# Tuning a nanobody against a transcriptional repressor

The target is a transcriptional repressor, or possibly one domain of it: MTIDELLKQHNLRLTKPRQQVFDVLRQSAVPLTISDIAKKCKNVDRASVYRTLVTFDQLHIVSAVAIGWKSYYELAEPFIPHHHHLYCIHCQNAEPIQTPELEQLVGYLSRKHQFAVVKHHFELEGICKNCQQTKQYKK

The starting nanobody, numbered sequentially along its chain: QVQLQESGGGLVQPGGSLRLSCAASGSIFEYLYMGWYRQAPGKQRELVAAISDLGRTKYADSVKGRFTISRDNAKNTVYLQMNSLKPEDTAVYYCTAADQIDEGFYWGQGTQVTVSS

This is the structural model for those sequences.
Amino acid sequence: MTIDELLKQHNLRLTKPRQQVFDVLRQSAVPLTISDIAKKCKNVDRASVYRTLVTFDQLHIVSAVAIGWKSYYELAEPFIPHHHHLYCIHCQNAEPIQTPELEQLVGYLSRKHQFAVVKHHFELEGICKNCQQTKQYKK
Amino acid sequence: QVQLQESGGGLVQPGGSLRLSCAASGSIFEYLYMGWYRQAPGKQRELVAAISDLGRTKYADSVKGRFTISRDNAKNTVYLQMNSLKPEDTAVYYCTAADQIDEGFYWGQGTQVTVSS
């Protein structure tokens, strides 16, 4: 299903801000803040980016995660494969990871407890390899 | 640019309750990631609770189950309901806002909460 088809199902149009925000997120390898997205858009201010992201979040087109006091956005499934993040508390880099063992555990718990899992959240906060090599994080 | 005004502090006995309020102005409230910090005498400021612009909450371990943060976007106000208060909750409580649009971080002037017999 394309973004245009999904929006039409909700009586929404693929406006210029919506197209640009989607394209910026599709081209990014990492989650982005509103400021990051707005810098890559043409003639779309930060408020328009925010309103677009709220709409996309409501429609499950994007996922938002809060790191510190900033919200970061990326495309949700099916527009991007399912994944989780390693967040470095030192450099604030969010590295995507695939976690098949976690997904197996979620499946097991769902069956064991007869609980239909709709959504799960998993992020690791720690010190990335590069930051572990700096003097600030030694010991 | 964001202006924050706390209210609801005061003196309360151990086991009592207070509700703090923080009214925000100078920005569109829906853009604000709101929070409460506290600072006890001789200690560093610590995060108490936060509520994102999308309504997701987090709490310090020391207050989980006793405090509840909430927001009312129609009134441009965030609340901290504090139940089962202990003397160690005595502090100045600061409202904070992180504006997701201008990326600024803002502090209120604080309101005193004192839990004492």
């Amino acid at each position: 299903m394309t973004i245009d088809e999904l929006l039409k199902q909700h009586n929404l149009r693929l406006t210029k801000p919506r197209q640009q925000v989607f394209d910026v997120l599709r081209q990014s390898a990492v989650p982005l803040t509103i400021s990051d997205i707005a810098k890559k858009c043409k003639n779309v201010d930060r408020a328009s980016v925010y309103r677009t992201l709220v709409t996309f979040d409501q429609l499950h087109i994007v996922s938002a995660v809060a790191i510190g006091w900033k919200s970061y956005y990326e495309l949700a499934e099916p527009f991007i494969p399912h994944h989780h993040h390693l967040y470095c508390i030192h450099c604030q880099n969010a590295e995507p990871i695939q976690t098949p063992e976690l997904e197996q555990l979620v499946g097991y718990l769902s069956r064991k407890h007869q609980f239909a899992v709709v959504k799960h959240h998993f992020e690791l906060e720690g010190i990335c390899k590069n930051c572990q090599q700096t003097k600030q994080y030694k010991k | 640019q964001v202006q924050l005004q706390e209210s609801g502090g005061g003196l309360v006995q151990p086991g009592g309750s207070l509700r703090l309020s923080c009214a925000a102005s100078g920005s569109i409230f829906e853009y604000l990631y709101m929070g409460w910090y506290r600072q006890a005498p001789g200690k560093q400021r610590e995060l108490v609770a936060a509520i994102s612009d999308l309504g997701r909450t987090k709490y310090a371990d020391s207050v989980k189950g006793r405090f509840t943060i909430s927001r009312d976007n129609a009134k441009n106000t965030v609340y901290l309901q504090m139940n089962s208060l202990k003397p160690e909750d005595t502090a100045v409580y600061y409202c904070t806002a992180a504006d997701q649009i201008d990326e600024g971080f803002y502090w209120g002037q604080g309101t005193q909460v004192t839990v004492s017999s």

All structures and binding outcomes described here are computed predictions, and none has been measured.

## The loops facing target Tyr50 and Trp69

The first mutant combines E30D in CDR1 with F105Y in CDR3. Glu30 hydrogen-bonds through its backbone to target Tyr50, and Phe105 rests against target Trp69. Predicted binding is essentially unchanged, so the starting design stays. Both contacts survive, probably because one needs only the backbone and the other still has an aromatic ring.

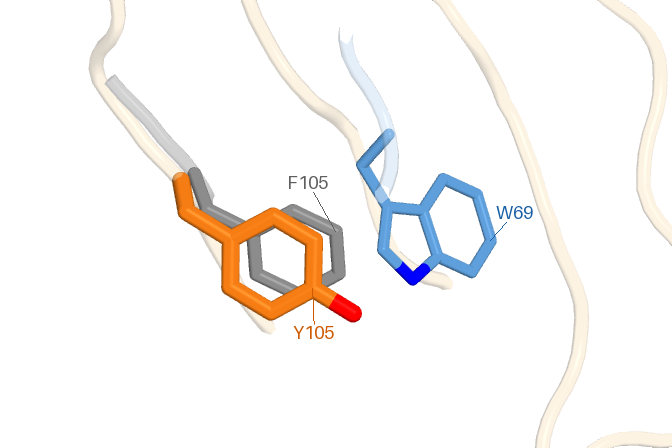
F105Y beside target Trp69, with the old side chain gray, the new one orange and the target blue. Throughout, dashed lines are the polar contacts of just the one model drawn; some don't hold up in repeat predictions, and the text doesn't count them.

Next, F105Y is paired with L54F in CDR2, where Leu54 grazes target Tyr50, Asp57 and Ala64. The modelled interaction holds level, and neither mutation is kept. Phe54 settles against target Val54, Asp57, Ala64 and Tyr73, while binder Tyr33 reaches target Lys70 and binder Arg56 reaches target His121. These added contacts bring no evident benefit.

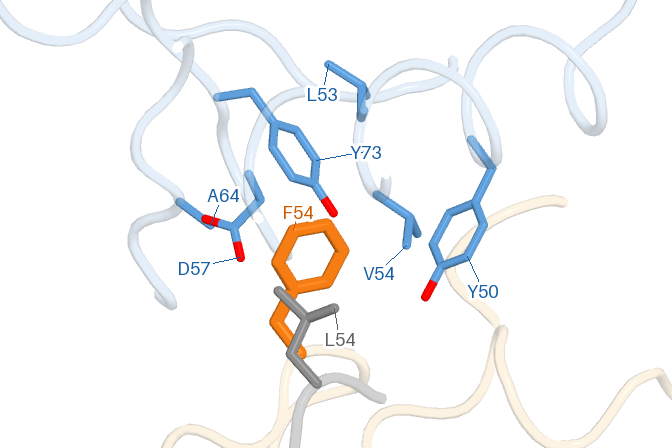
L54F among target Tyr50, Leu53, Val54, Asp57, Ala64 and Tyr73.

G35V in CDR1 and D102E in CDR3 alter residues that only brush target Trp69 and Arg46, respectively. This mutant is predicted to bind much more weakly, with no reliable placement on the target. Valine may crowd the space beside the tryptophan, though either mutation could be responsible.

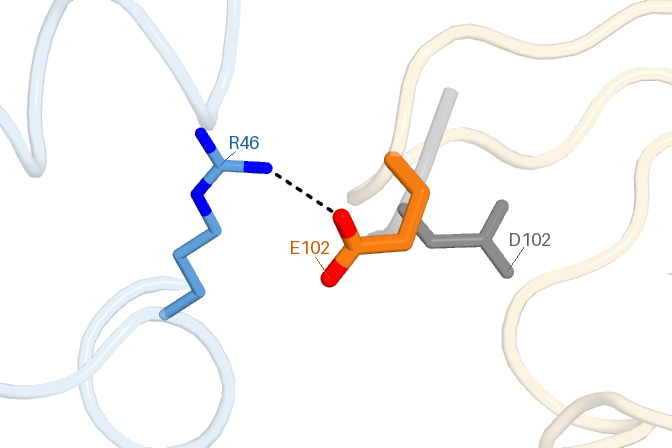
D102E near target Arg46.

R56K replaces a CDR2 arginine that hydrogen-bonds to the backbone of target Ala64 and lies near the like charge of target Lys119. Predicted binding stays about the same, so arginine remains. Lys56 loses the hydrogen bond, perhaps offset by a new salt bridge between binder Glu103 and target Arg46.

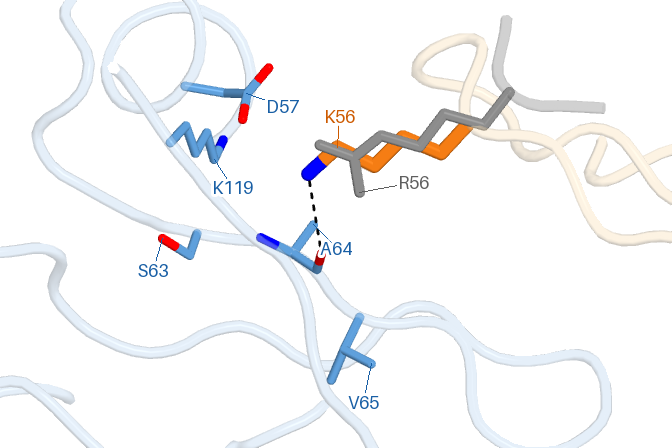
R56K with target Asp57, Ala64 and Lys119.

## Around target Trp69 and Lys70

T96Y and E103T both fall in CDR3. Thr96 skims target Trp69, and Glu103 lightly touches target Thr33, Ser35, Arg46 and Lys70. The modelled interaction gets far weaker, and no dependable complex emerges. Added bulk and lost negative charge are both plausible causes.

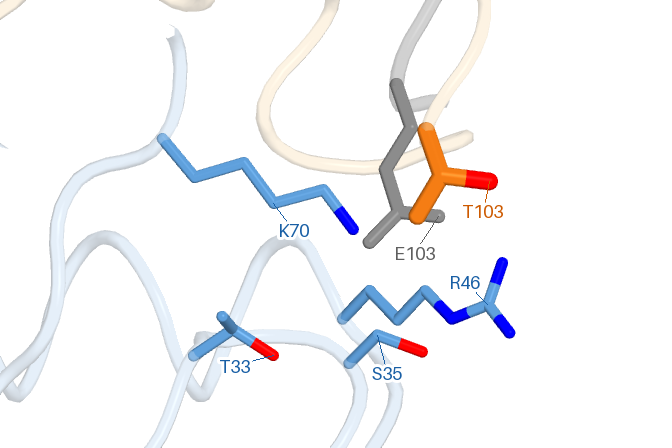
E103T near target Thr33, Ser35, Arg46 and Lys70.

T96Y alone changes just the threonine at the edge of target Trp69. The mutant is predicted to bind more weakly, and its position is again uncertain. Tyrosine is probably too large here. The loss is smaller than with the pair, suggesting that E103T does harm of its own.

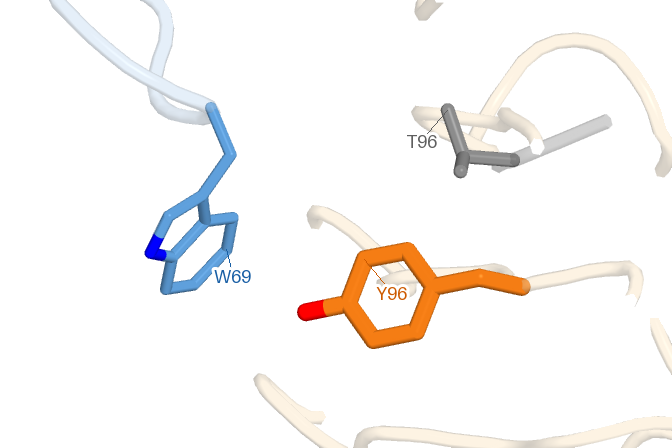
T96Y beside target Trp69.

Y33M replaces a CDR1 ring that lies against target Ala66 and Trp69. The modelled interaction gets stronger, making this the best design so far. Met33 keeps both contacts and adds target Lys70, which also forms a salt bridge with binder Glu103. A flexible, nonpolar chain may fit this surface better than a rigid ring.

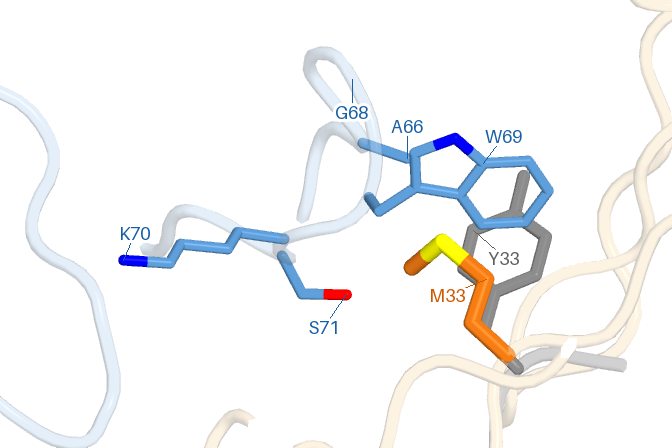
Y33M with target Ala66, Trp69 and Lys70.

On this new background, L54E joins F105Y. Leu54 loosely borders target Tyr50, Val54, Asp57, Ala64 and Tyr73, while Phe105 meets target Trp69. Predicted binding is much weaker, with no trustworthy bound arrangement. Since earlier mutants tolerate F105Y, suspicion falls on the glutamate, which brings negative charge to a largely nonpolar patch beside target Asp57.

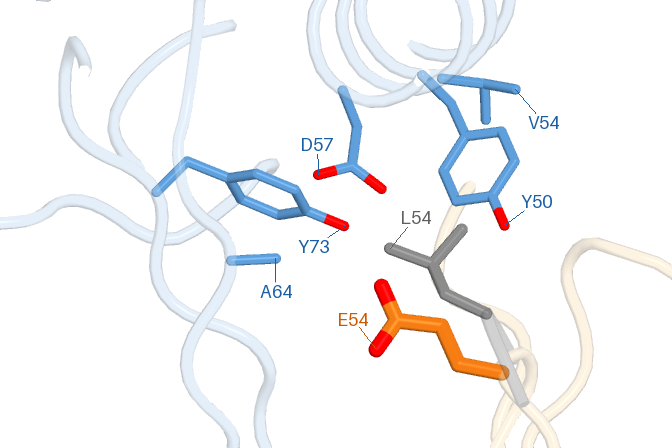
L54E among target Tyr50, Val54, Asp57, Ala64 and Tyr73.

M33Y with E103A restores tyrosine where methionine touches target Ala66, Trp69 and Lys70, and removes the acid paired with that lysine. The mutant is predicted to bind far more weakly and cannot be placed with confidence. The starting design forms a defined interface with Tyr33, so losing the acid probably matters beyond the reversion.

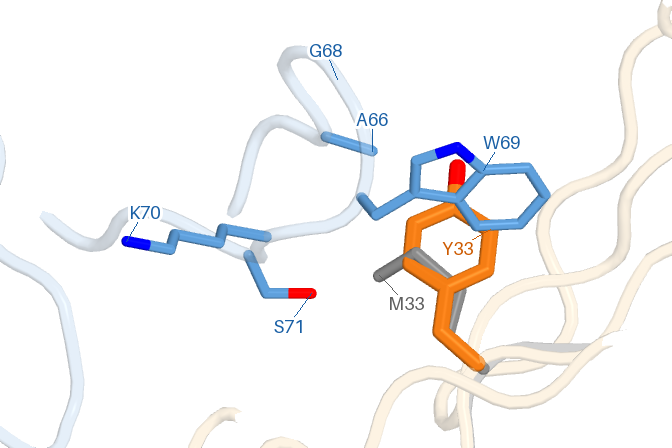
M33Y with target Ala66, Trp69 and Lys70.

G35R and A98P alter two neighbours of target Trp69: Gly35 is in marginal contact, and Ala98 in CDR3 sits against it. The modelled interaction weakens sharply, leaving no clear binding geometry. Arginine could crowd the tryptophan, or proline could distort CDR3.

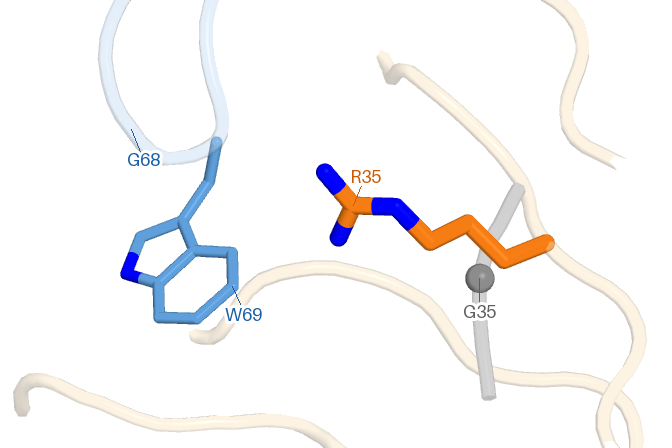
G35R near target Gly68 and Trp69.

## CDR2 and the target's helical surface

L54K comes with I101T. Leu54 skirts the patch around target Val54, while Ile101 in CDR3 lies against target Arg46 and Tyr50 and makes a backbone hydrogen bond to that arginine. Binding is predicted to be much weaker, and the complex is unresolved. Both mutations make a hydrophobic side chain polar, which may suit neither site.

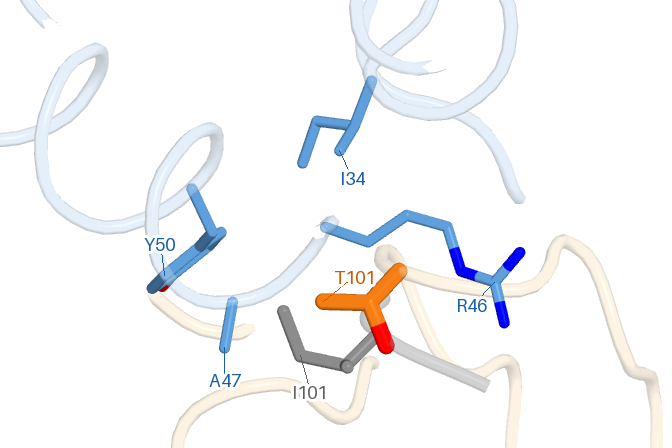
I101T among target Ile34, Arg46, Ala47 and Tyr50.

R56K returns in the Met33 design, where Arg56 has a salt bridge to target Asp57 as well as its bond to the target's Ala64 backbone. Predicted binding hardly moves, and arginine stays. Lysine keeps the hydrogen bond but loses the bridge, suggesting that this bridge contributes little.

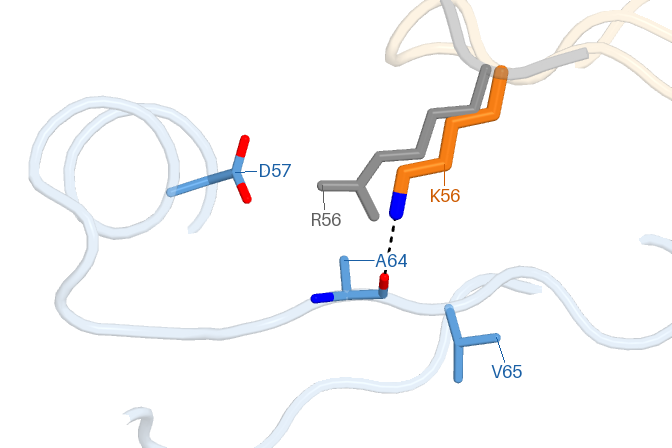
R56K with target Asp57, Ala64 and Val65.

E30R and D53N each replace an acid. Glu30 bonds to target Tyr50 through its backbone, and Asp53 in CDR2 leans on that ring while hydrogen-bonding to it and to target Ser71. The modelled interaction gets far weaker, without a credible bound position. Charge reversal or altered hydrogen bonding could explain this, but the pair cannot separate them.

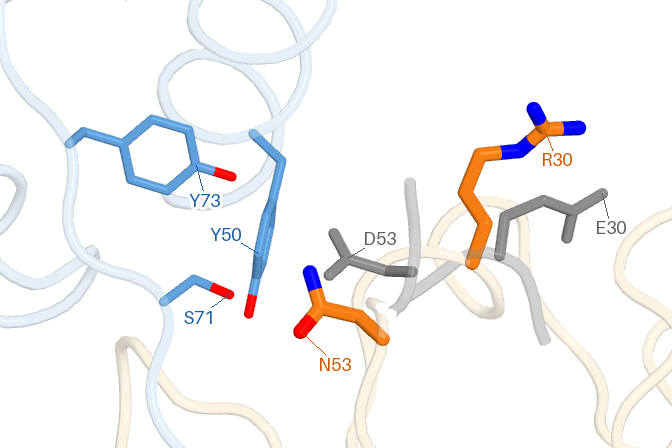
D53N and E30R near target Tyr50, Ser71 and Tyr73.

D53I and F105S change that same aspartate and the phenylalanine against target Trp69. This mutant is predicted to bind more weakly. Ile53 still touches target Tyr50 but loses the hydrogen bonds, and Ser105 has no lasting contact. Binder Met33 also leaves target Ala66. Together these losses seem to outweigh new contacts from binder Leu54 to target Val54 and binder Ile101 to target Ile34.

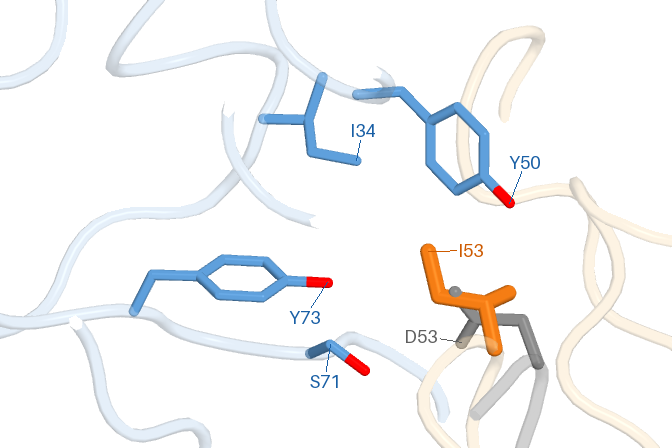
D53I among target Ile34, Tyr50, Ser71 and Tyr73.

## Around target Arg46 and Tyr50

I101V and E103D each trim a carbon from CDR3. Ile101 contacts target Arg46 and Tyr50, and Glu103 pairs with target Lys70. The mutant is predicted to bind more tightly and becomes the best design so far. Val101 retains the contacts and adds target Ala47, Asp103 bridges to target Arg46 instead, and binder Gln100 meets target Tyr50. The shorter side chains may seat the loop better, though their separate contributions are unknown.

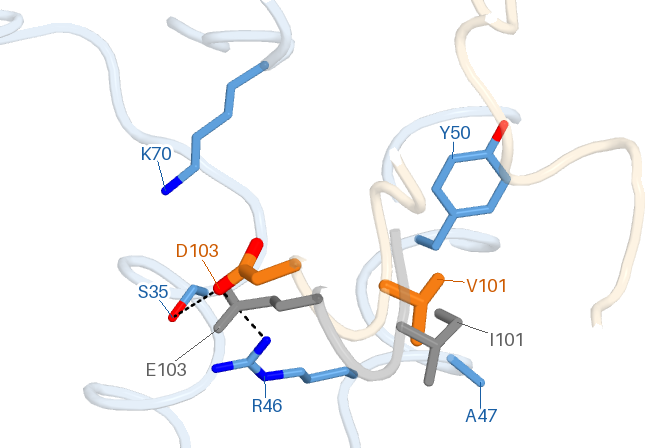
I101V and E103D with target Arg46, Ala47, Tyr50 and Lys70.

Y31V and R56F replace the CDR1 tyrosine against target Tyr50 and the arginine bonded to the target's Ala64 backbone. Much weaker binding is predicted, with no settled orientation. Valine lacks the ring's broad surface, and phenylalanine's side chain cannot donate that hydrogen bond, so both may contribute.

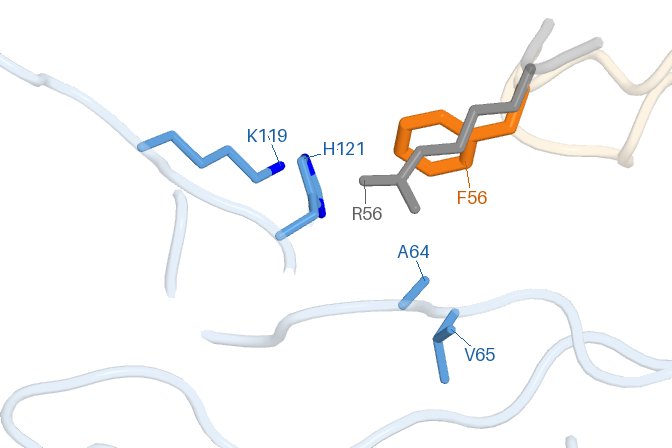
R56F near target Ala64, Val65, Lys119 and His121.

S52T alters a CDR2 serine with no persistent target contact, and its partner D102N alters an aspartate that just reaches target Arg46. The modelled interaction gets stronger, and both mutations are carried forward. Thr52 grazes target Ala66, and Asn102 remains peripheral. Binder Asp53 loses its bond to target Ser71, and binder Gln100 its contact with target Tyr50, so the contacts do not explain the gain.

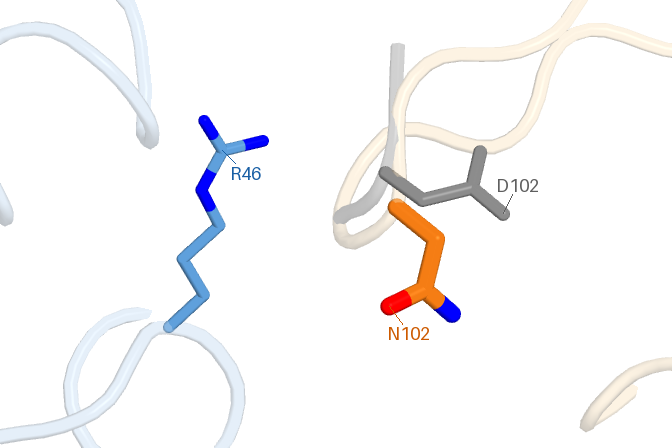
D102N beside target Arg46.

Y31F removes a hydroxyl from the ring touching target Tyr50, while V101L enlarges the residue against target Arg46 and Tyr50. The mutant is predicted to bind far more weakly. Phe31 keeps its contact, but Leu101 holds only the arginine. Binder Asp53 regains target Ser71, and binder Leu54 meets target Tyr73. Leucine's shape may fit poorly, although the missing hydroxyl could also matter.

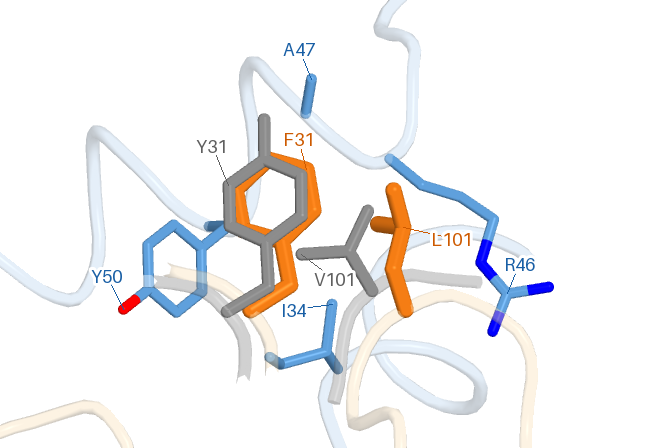
V101L and Y31F with target Ile34, Arg46, Ala47 and Tyr50.

## The whole interface

The best design overall carries Y33M, S52T, I101V, D102N and E103D, and is predicted to bind much more tightly than the start.

Its sequence: QVQLQESGGGLVQPGGSLRLSCAASGSIFEYLMMGWYRQAPGKQRELVAAITDLGRTKYADSVKGRFTISRDNAKNTVYLQMNSLKPEDTAVYYCTAADQVNDGFYWGQGTQVTVSS

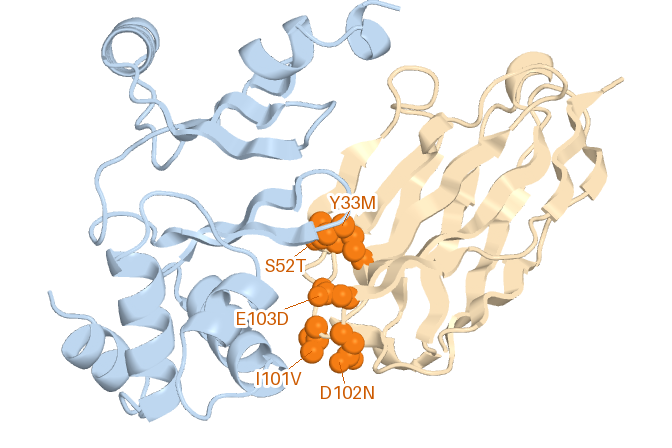
The final complex, with the target pale blue, the binder pale orange and the side chains that differ from the start as orange spheres.

The predictions favor a snug, largely hydrophobic surround for target Trp69, built from binder Met33, Ala50, Ala98, Phe105 and framework residues Tyr37 and Leu47. Methionine is preferred to tyrosine at binder position 33, and either phenylalanine or tyrosine appears acceptable at 105. Binder Tyr37 also hydrogen-bonds to the tryptophan, and binder Gln100 to the backbone of target Trp69 and Ser71.

Around target Tyr50 and Arg46, the favored binder offers the backbone of Glu30, an aromatic Tyr31, a hydrogen-bonding Asp53, a compact hydrophobic Val101 and an acid at 103. Its CDR2 keeps position 54 nonpolar and position 56 positively charged, while its Lys58 forms a salt bridge with target Glu125.

The predictions argue against tyrosine at binder position 96. Less certainly, because the evidence comes from paired mutations, they also disfavor enlarging the binder's Gly35, putting a charge at 54, using threonine or leucine at 101, removing the rings at 31 or 105, and giving up the acids at 53 or 103.